Student: An aspartate on a loop sits beside a hydrophobic patch and an arginine-rich strand in our target, the single-stranded DNA-binding protein from Nocardia.

The target is: MREKDSLWKCPTDRVLVGREHRGDENGTTRYRYARLVLGEGEDALTAAVSQGEWSSPIRESKSRFVANRGEVLIGREHQGDESGVTRYLVGTVSVDDRPVAFTDTGWSESVPESASQLVARDGEVMVGRSHSGDENGSTQHQNAAPTLPD

The starting minibinder, of 93 residues, is: MFLFLEVEPEEDGYGRFIIYLRNDRGGRRRRVRMVVRFRRPAGDDDNGDFSAEELAVLEAALERLLRIVRRDPDARRAVLVLLREVRRELRRQ

In silico complex, binder last:
Amino acid sequence: MREKDSLWKCPTDRVLVGREHRGDENGTTRYRYARLVLGEGEDALTAAVSQGEWSSPIRESKSRFVANRGEVLIGREHQGDESGVTRYLVGTVSVDDRPVAFTDTGWSESVPESASQLVARDGEVMVGRSHSGDENGSTQHQNAAPTLPD
Amino acid sequence: MFLFLEVEPEEDGYGRFIIYLRNDRGGRRRRVRMVVRFRRPAGDDDNGDFSAEELAVLEAALERLLRIVRRDPDARRAVLVLLREVRRELRRQ
Repeated sequence: MREKDSLWKCPTDRVLVGREHRGDENGTTRYRYARLVLGEGEDALTAAVSQGEWSSPIRESKSRFVANRGEVLIGREHQGDESGVTRYLVGTVSVDDRPVAFTDTGWSESVPESASQLVARDGEVMVGRSHSGDENGSTQHQNAAPTLPD
Repeated sequence: MFLFLEVEPEEDGYGRFIIYLRNDRGGRRRRVRMVVRFRRPAGDDDNGDFSAEELAVLEAALERLLRIVRRDPDARRAVLVLLREVRRELRRQ
């Protein structure tokens, strides 16, 4: 999809694990997402994702968004160039109606926005994003790993 | 134990399923990573379900994964959970 007019919402019961962008606001943006199966032994179940709320608008060129505790990213919307606004959609993950906790694993290294491909490590999901500047500015993702219920 | 089924769109009308399975139970660590490609036409960025072709590729991958983990009951159950879901969706197509 084109960055300047992009709306991504993960398919049902999926969460964001990464984003790729090339070029400026006329360039392409692609999202990487995952479906999860969590649990031990006979308790392994597919995770459900309940959609939360879209964030307030954030100016893209000076943005830093981190989902609240217990939330993960499941969508992003952006309009315009880096002076335009971005919104994030959050969700909560559950197995058998029990919430799944996530433990922050940190921010990624910074990469240029115009040539960025940030993908959470195996077993991690995306919980935040930061971007400053134009397409040559820096972009980082914050990730987290699920903490299995006892 | 968790299993991630990741979907990665690629340029040139392809995508990849990345299946990552980790089981740390019982002091034994099992980590399996499987990557399979599928076709998705370049203008078909999805907000929807997998196509029948994509589901067939995923079914074959999960069946192969099931054989790899056949001696790990927890991993086998997690793969079967996803495999049953894929098979149900194929019947709707």

How do they meet?

Tutor: All structures and outcomes here are computed, not measured, so real binding may differ. The binder's first strand pairs with the target's backbone at Tyr33, Arg35 and Val37, while its second and third strands reach that aspartate, Asp122. Each variant is compared with the reference, the best design so far.

Student: Does Phe4Arg/Val7Thr/Tyr20Phe make the binder stick better?

Tutor: No, predicted binding is far worse. In the reference, binder Phe4 lies against target Leu36, Val125, Pro146 and the Gly123–Glu124 loop. Binder Val7 pairs with target Tyr33, and binder Tyr20 touches Asp122 and Gly123. The variant has no reliable placement, and the mutations' effects cannot be separated.

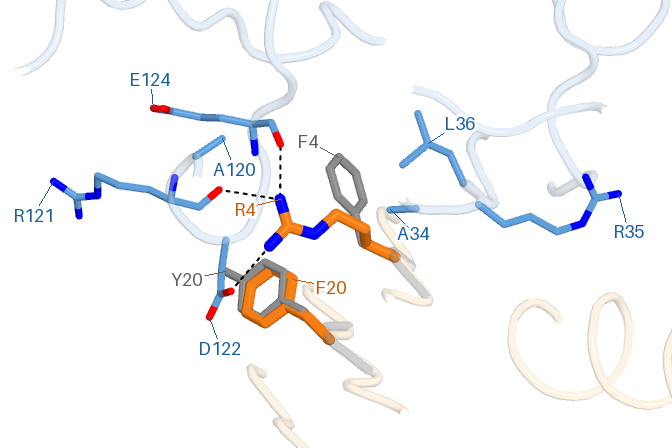
Phe4Arg and Tyr20Phe near target Leu36 and Asp122, with old side chains gray, new ones orange and target residues blue. Dashes in these pictures mark polar contacts in a single prediction; the description keeps to bonds found in a majority of the models.

Student: Would Asp46Ala help or hurt?

Tutor: It is predicted to hurt. Asp46, in a binder loop, hydrogen-bonds to target Tyr33, whereas alanine makes no lasting contact. That bond probably matters, since a new salt bridge from binder Glu6 to target Arg32 does not rescue the variant.

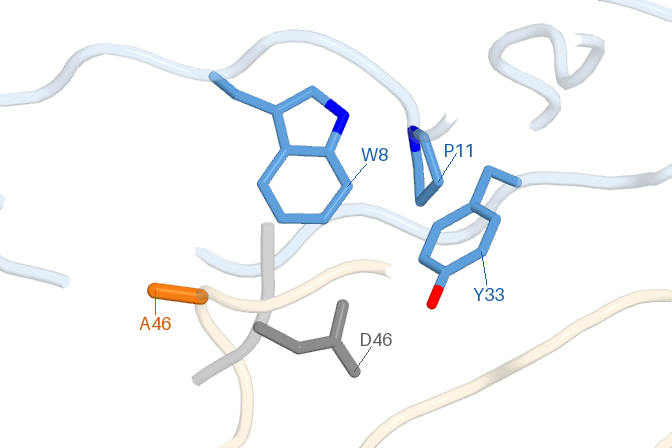
Asp46Ala with target Trp8, Pro11 and Tyr33.

Student: Is Arg33His predicted to improve on the reference?

Tutor: No, it is a large predicted step backward. Arg33, on the binder's third strand, forms a salt bridge with target Asp122. Histidine is shorter and mostly neutral, so it probably cannot replace that link, though the variant's position is too uncertain to tell.

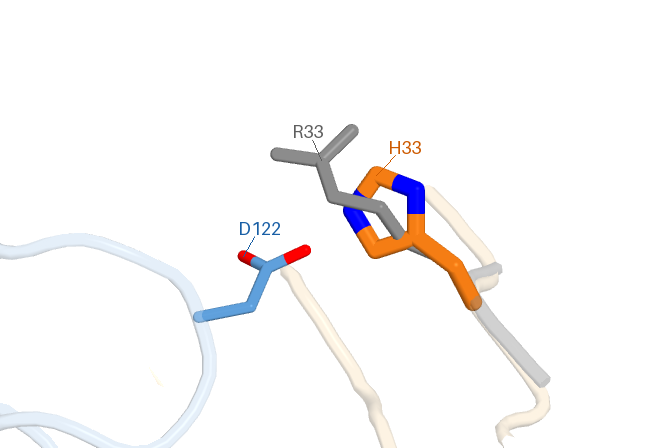
Arg33His near target Asp122, with the variant laid onto the earlier design's pose.

Student: With Phe4Arg/Tyr20Phe/Gly48Ser, does the binder become less sticky?

Tutor: Yes, less sticky in the prediction. Binder Arg4 gains a salt bridge to target Asp122 and hydrogen bonds to the surrounding backbone, but leaves Val125 and Pro146. Binder Phe20 keeps Asp122 and loses Gly123, while loop position 48 still only grazes target Pro11. Binder Asp46 also loses its hydrogen bond. The polar gains apparently fail to repay these losses, but no single mutation can be blamed.

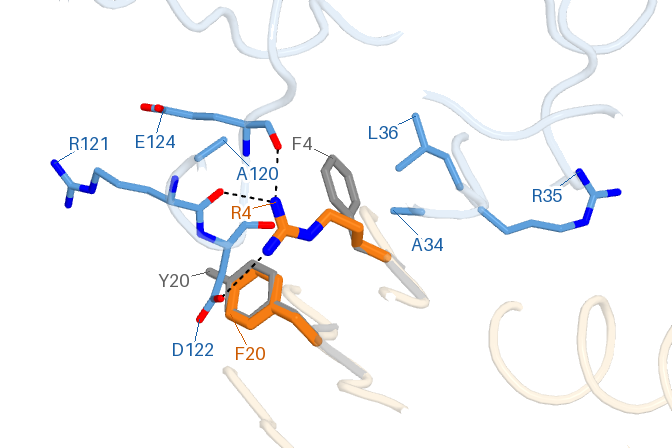
Phe4Arg and Tyr20Phe with target Leu36, Arg121, Asp122 and Glu124.

Student: Does Leu5His/Pro9Ala/Glu11Ile strengthen binding?

Tutor: No, modelled binding is much worse. All lie on the binder's first strand: Leu5 pairs with the backbone of target Arg35, Pro9 rests on target Arg30, and Glu11 sits near the like-charged target Glu20. Strand pairing may suffer, but there is no dependable complex to inspect.

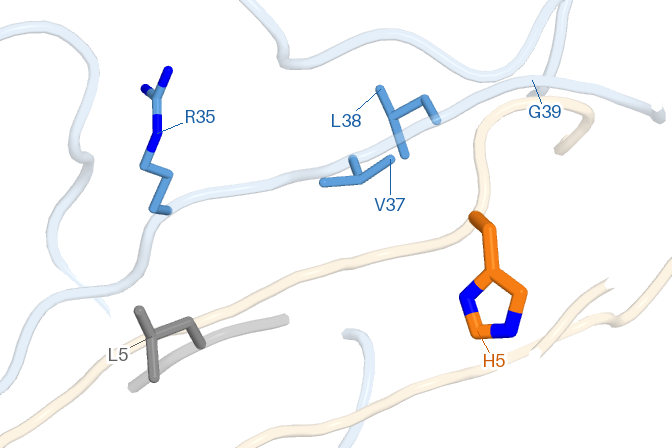
Leu5His near target Arg35 and Val37, with the variant laid onto the earlier design's pose.

Student: Would Val7Thr/Phe50Tyr/Arg77Ala help or hurt?

Tutor: It is predicted to help, and all three mutations enter the reference. Binder Thr7, branched like valine, keeps the pairing and packing with target Tyr33. In a binder loop, Phe50 hardly reaches target Arg14, but Tyr50 hydrogen-bonds to it. On the binder's second helix, Ala77 keeps target Gly41 and gives up Glu42. Binder Glu6 also gains a salt bridge to target Arg32. The new polar links may explain the gain, though no mutation is tested alone.

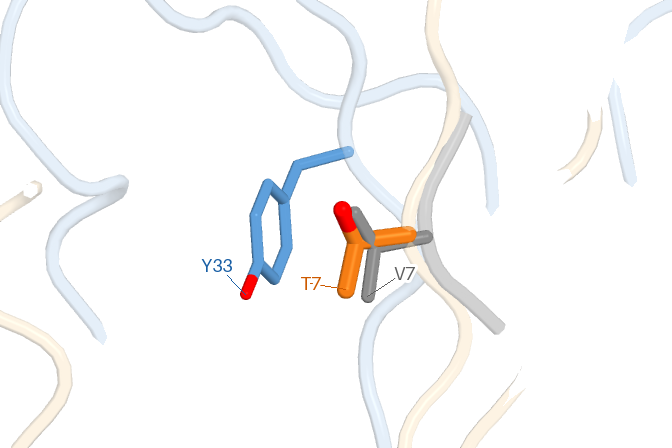
Val7Thr beside target Tyr33.

Student: Is Phe4Arg alone an improvement on this reference?

Tutor: No, it is computed to be a large step backward. Arginine again bonds to target Asp122 and its neighbours, abandoning Val125 and Pro146. This time the loss belongs to one mutation, suggesting that a flat, nonpolar ring suits this patch better than a flexible, charged chain.

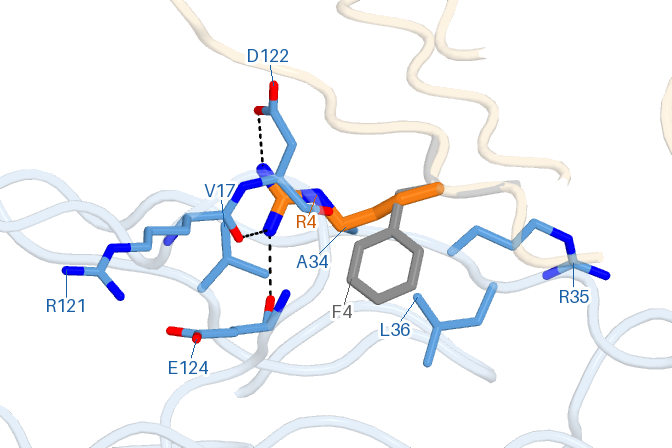
Phe4Arg with target Val17, Ala34, Leu36 and Asp122.

Student: Does Phe4Ile make the binder less sticky?

Tutor: Yes, it is expected to be far less sticky. Isoleucine retains target Leu36 and Gly123 but misses Glu124, Val125 and Pro146. Being hydrophobic seems insufficient without the ring's reach and shape.

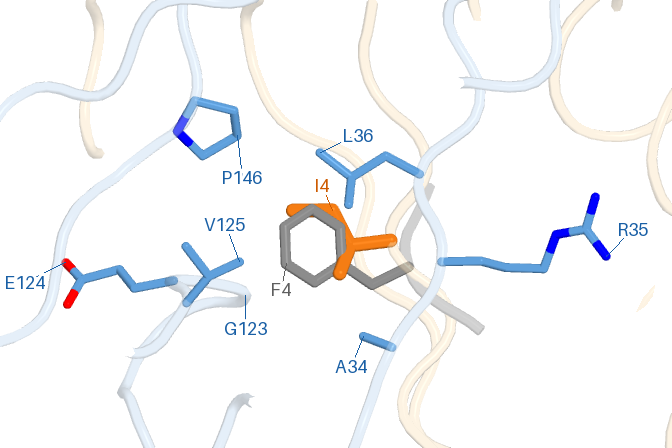
Phe4Ile with target Leu36, Gly123, Val125 and Pro146.

Student: Does Leu5Trp make it stick better?

Tutor: No, predicted binding is far worse, with no trustworthy bound arrangement. Binder Leu5 meets target Arg35 through its backbone, so the contacts don't explain a side-chain preference. Perhaps rings, whether tryptophan or the earlier histidine, fit poorly here and disturb the pairing.

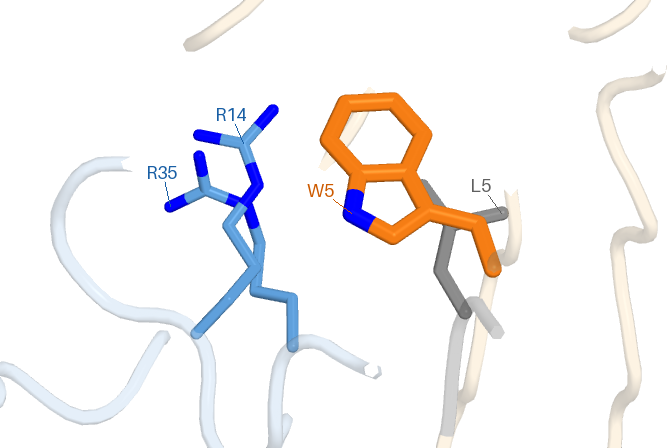
Leu5Trp with target Arg14 and Arg35.

Student: Would Glu11Leu/Ile18Tyr/Leu82Ala help or hurt?

Tutor: Hurt, and badly, according to the prediction. In the current reference, binder Glu11 forms a salt bridge with target Arg30, second-strand Ile18 skims target Arg32, and helical Leu82 leans on target Val37. Removing a charge and shrinking a hydrophobic side chain could both cost something, but the variant cannot be placed reliably.

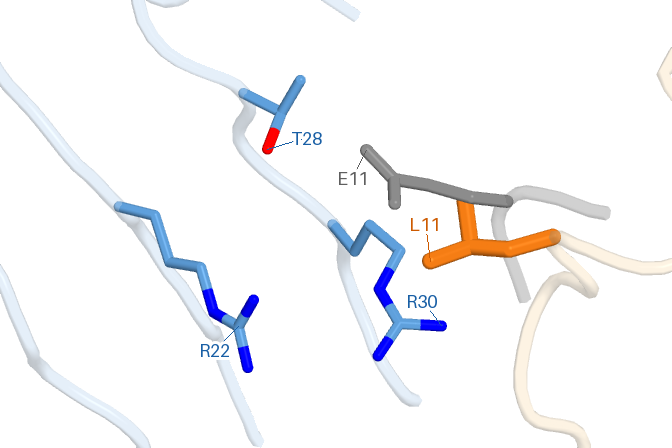
Glu11Leu with target Arg22, Thr28 and Arg30.

Student: Is Phe4Gln/Glu11Tyr/Arg40Met an improvement?

Tutor: No, it is a major predicted setback, and its docking is unresolved. The binder gives up the Phe4 ring and the charge facing target Arg30, while its loop residue Arg40 has only brushed target Tyr33. This fits the other Phe4 replacements without isolating glutamine's effect.

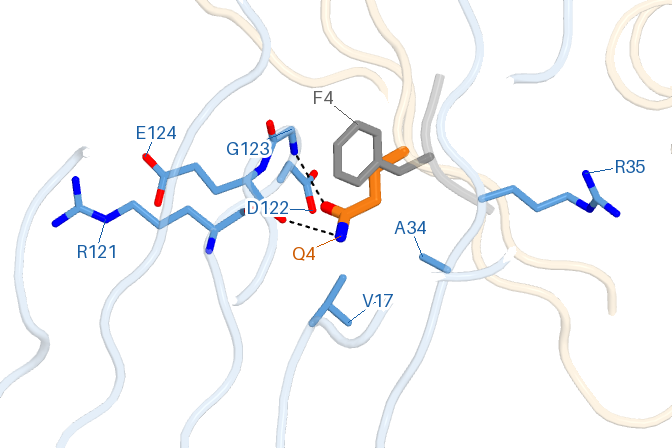
Phe4Gln with target Val17, Ala34, Asp122 and Gly123.

Student: With Asn47Val, does the binder become less sticky?

Tutor: No, it is modelled as about equally sticky, so the reference stays. Binder Asn47, in a loop, scarcely meets target Pro11, whereas valine settles against target Trp8. Meanwhile binder Leu82 loses target Val37, so gain and loss may cancel.

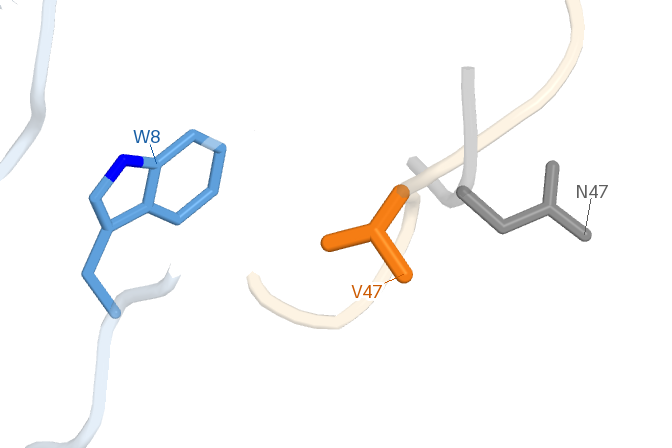
Asn47Val beside target Trp8, with the old binder laid onto the new pose.

Student: Does Phe2Tyr/Arg33Val/Asn47Met improve binding?

Tutor: No, computed binding is far worse, and no convincing complex emerges. Phe2, on the binder's first strand, contacts target Leu38, Gly123 and Pro146, and tyrosine adds a hydroxyl there. Binder Asn47 has little contact to lose. Valine cannot keep binder Arg33's salt bridge to Asp122, which echoes Arg33His, although any of these mutations could contribute.

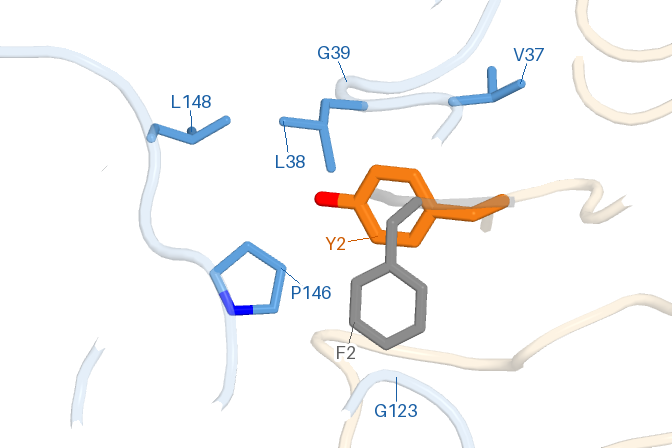
Phe2Tyr with target Leu38, Gly123, Pro146 and Leu148.

Student: Would Phe2Val help or hurt?

Tutor: It helps in the prediction and joins the reference. Valine keeps target Leu38 and trades Gly123 and Pro146 for Leu148. A compact, strand-favoring side chain may sit more comfortably between those leucines, though the contacts alone don't settle why.

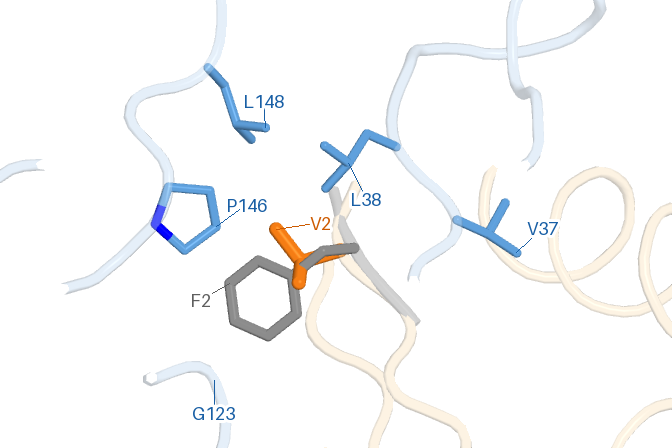
Phe2Val with target Leu38, Gly123, Pro146 and Leu148.

Student: Is Val2Phe/Glu11Asp/Gly48Val an improvement on that reference?

Tutor: No, it is a predicted step backward. Binder Phe2 regains target Gly123 and Pro146, yet undoes a favorable mutation. Binder Asp11 keeps the salt bridge to target Arg30 but loses the packing. Val48 lacks the backbone hydrogen bond that binder Gly48 now makes to target Arg14, and nearby Asp46 lets go of target Trp8 and Tyr33. Valine may distort that loop, but its share is uncertain.

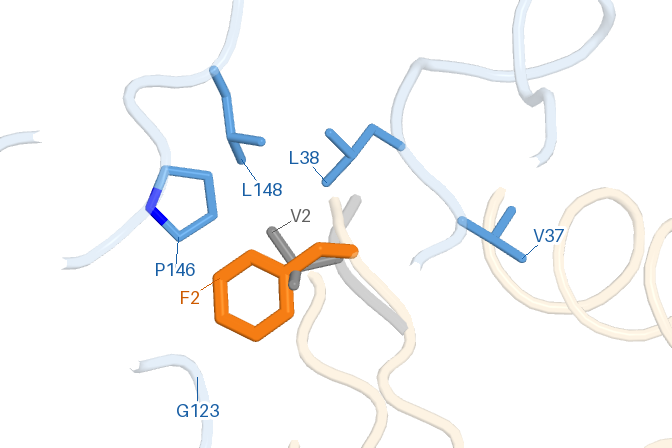
Val2Phe with target Leu38, Gly123, Pro146 and Leu148.

Student: Which design comes out best overall?

Tutor: The one carrying Phe2Val/Val7Thr/Phe50Tyr/Arg77Ala. It is predicted to bind better than the start, and its interface is modelled with confidence.

Its sequence is: MVLFLETEPEEDGYGRFIIYLRNDRGGRRRRVRMVVRFRRPAGDDDNGDYSAEELAVLEAALERLLRIVRRDPDARAAVLVLLREVRRELRRQ

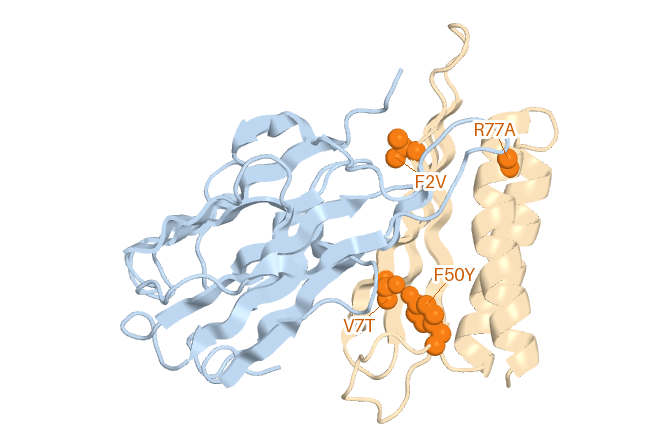
The whole final complex, with the target pale blue, the binder pale orange and side chains that differ from the start as orange spheres.

Student: So what does this target want from a binder?

Tutor: The predictions favor a strand whose positions 3, 5 and 7 pair with target Val37, Arg35 and Tyr33. Along it, they prefer compact valine at 2, leucine at 5, and phenylalanine at 4 to span target Leu36, Val125 and Pro146.

Around that strand, they favor binder Arg33 against target Asp122 and binder Asp46 against target Tyr33. Binder Glu11 facing Arg30, and binder Gly48 and Tyr50 facing Arg14, also look useful, though that evidence comes from combined mutations.

They argue against charged or smaller residues at binder position 4, a bulky ring at 5, and removing the polar links at 33 or 46. Extra contacts alone are a poor guide to predicted binding, since a side chain that gains some may give up others that matter more.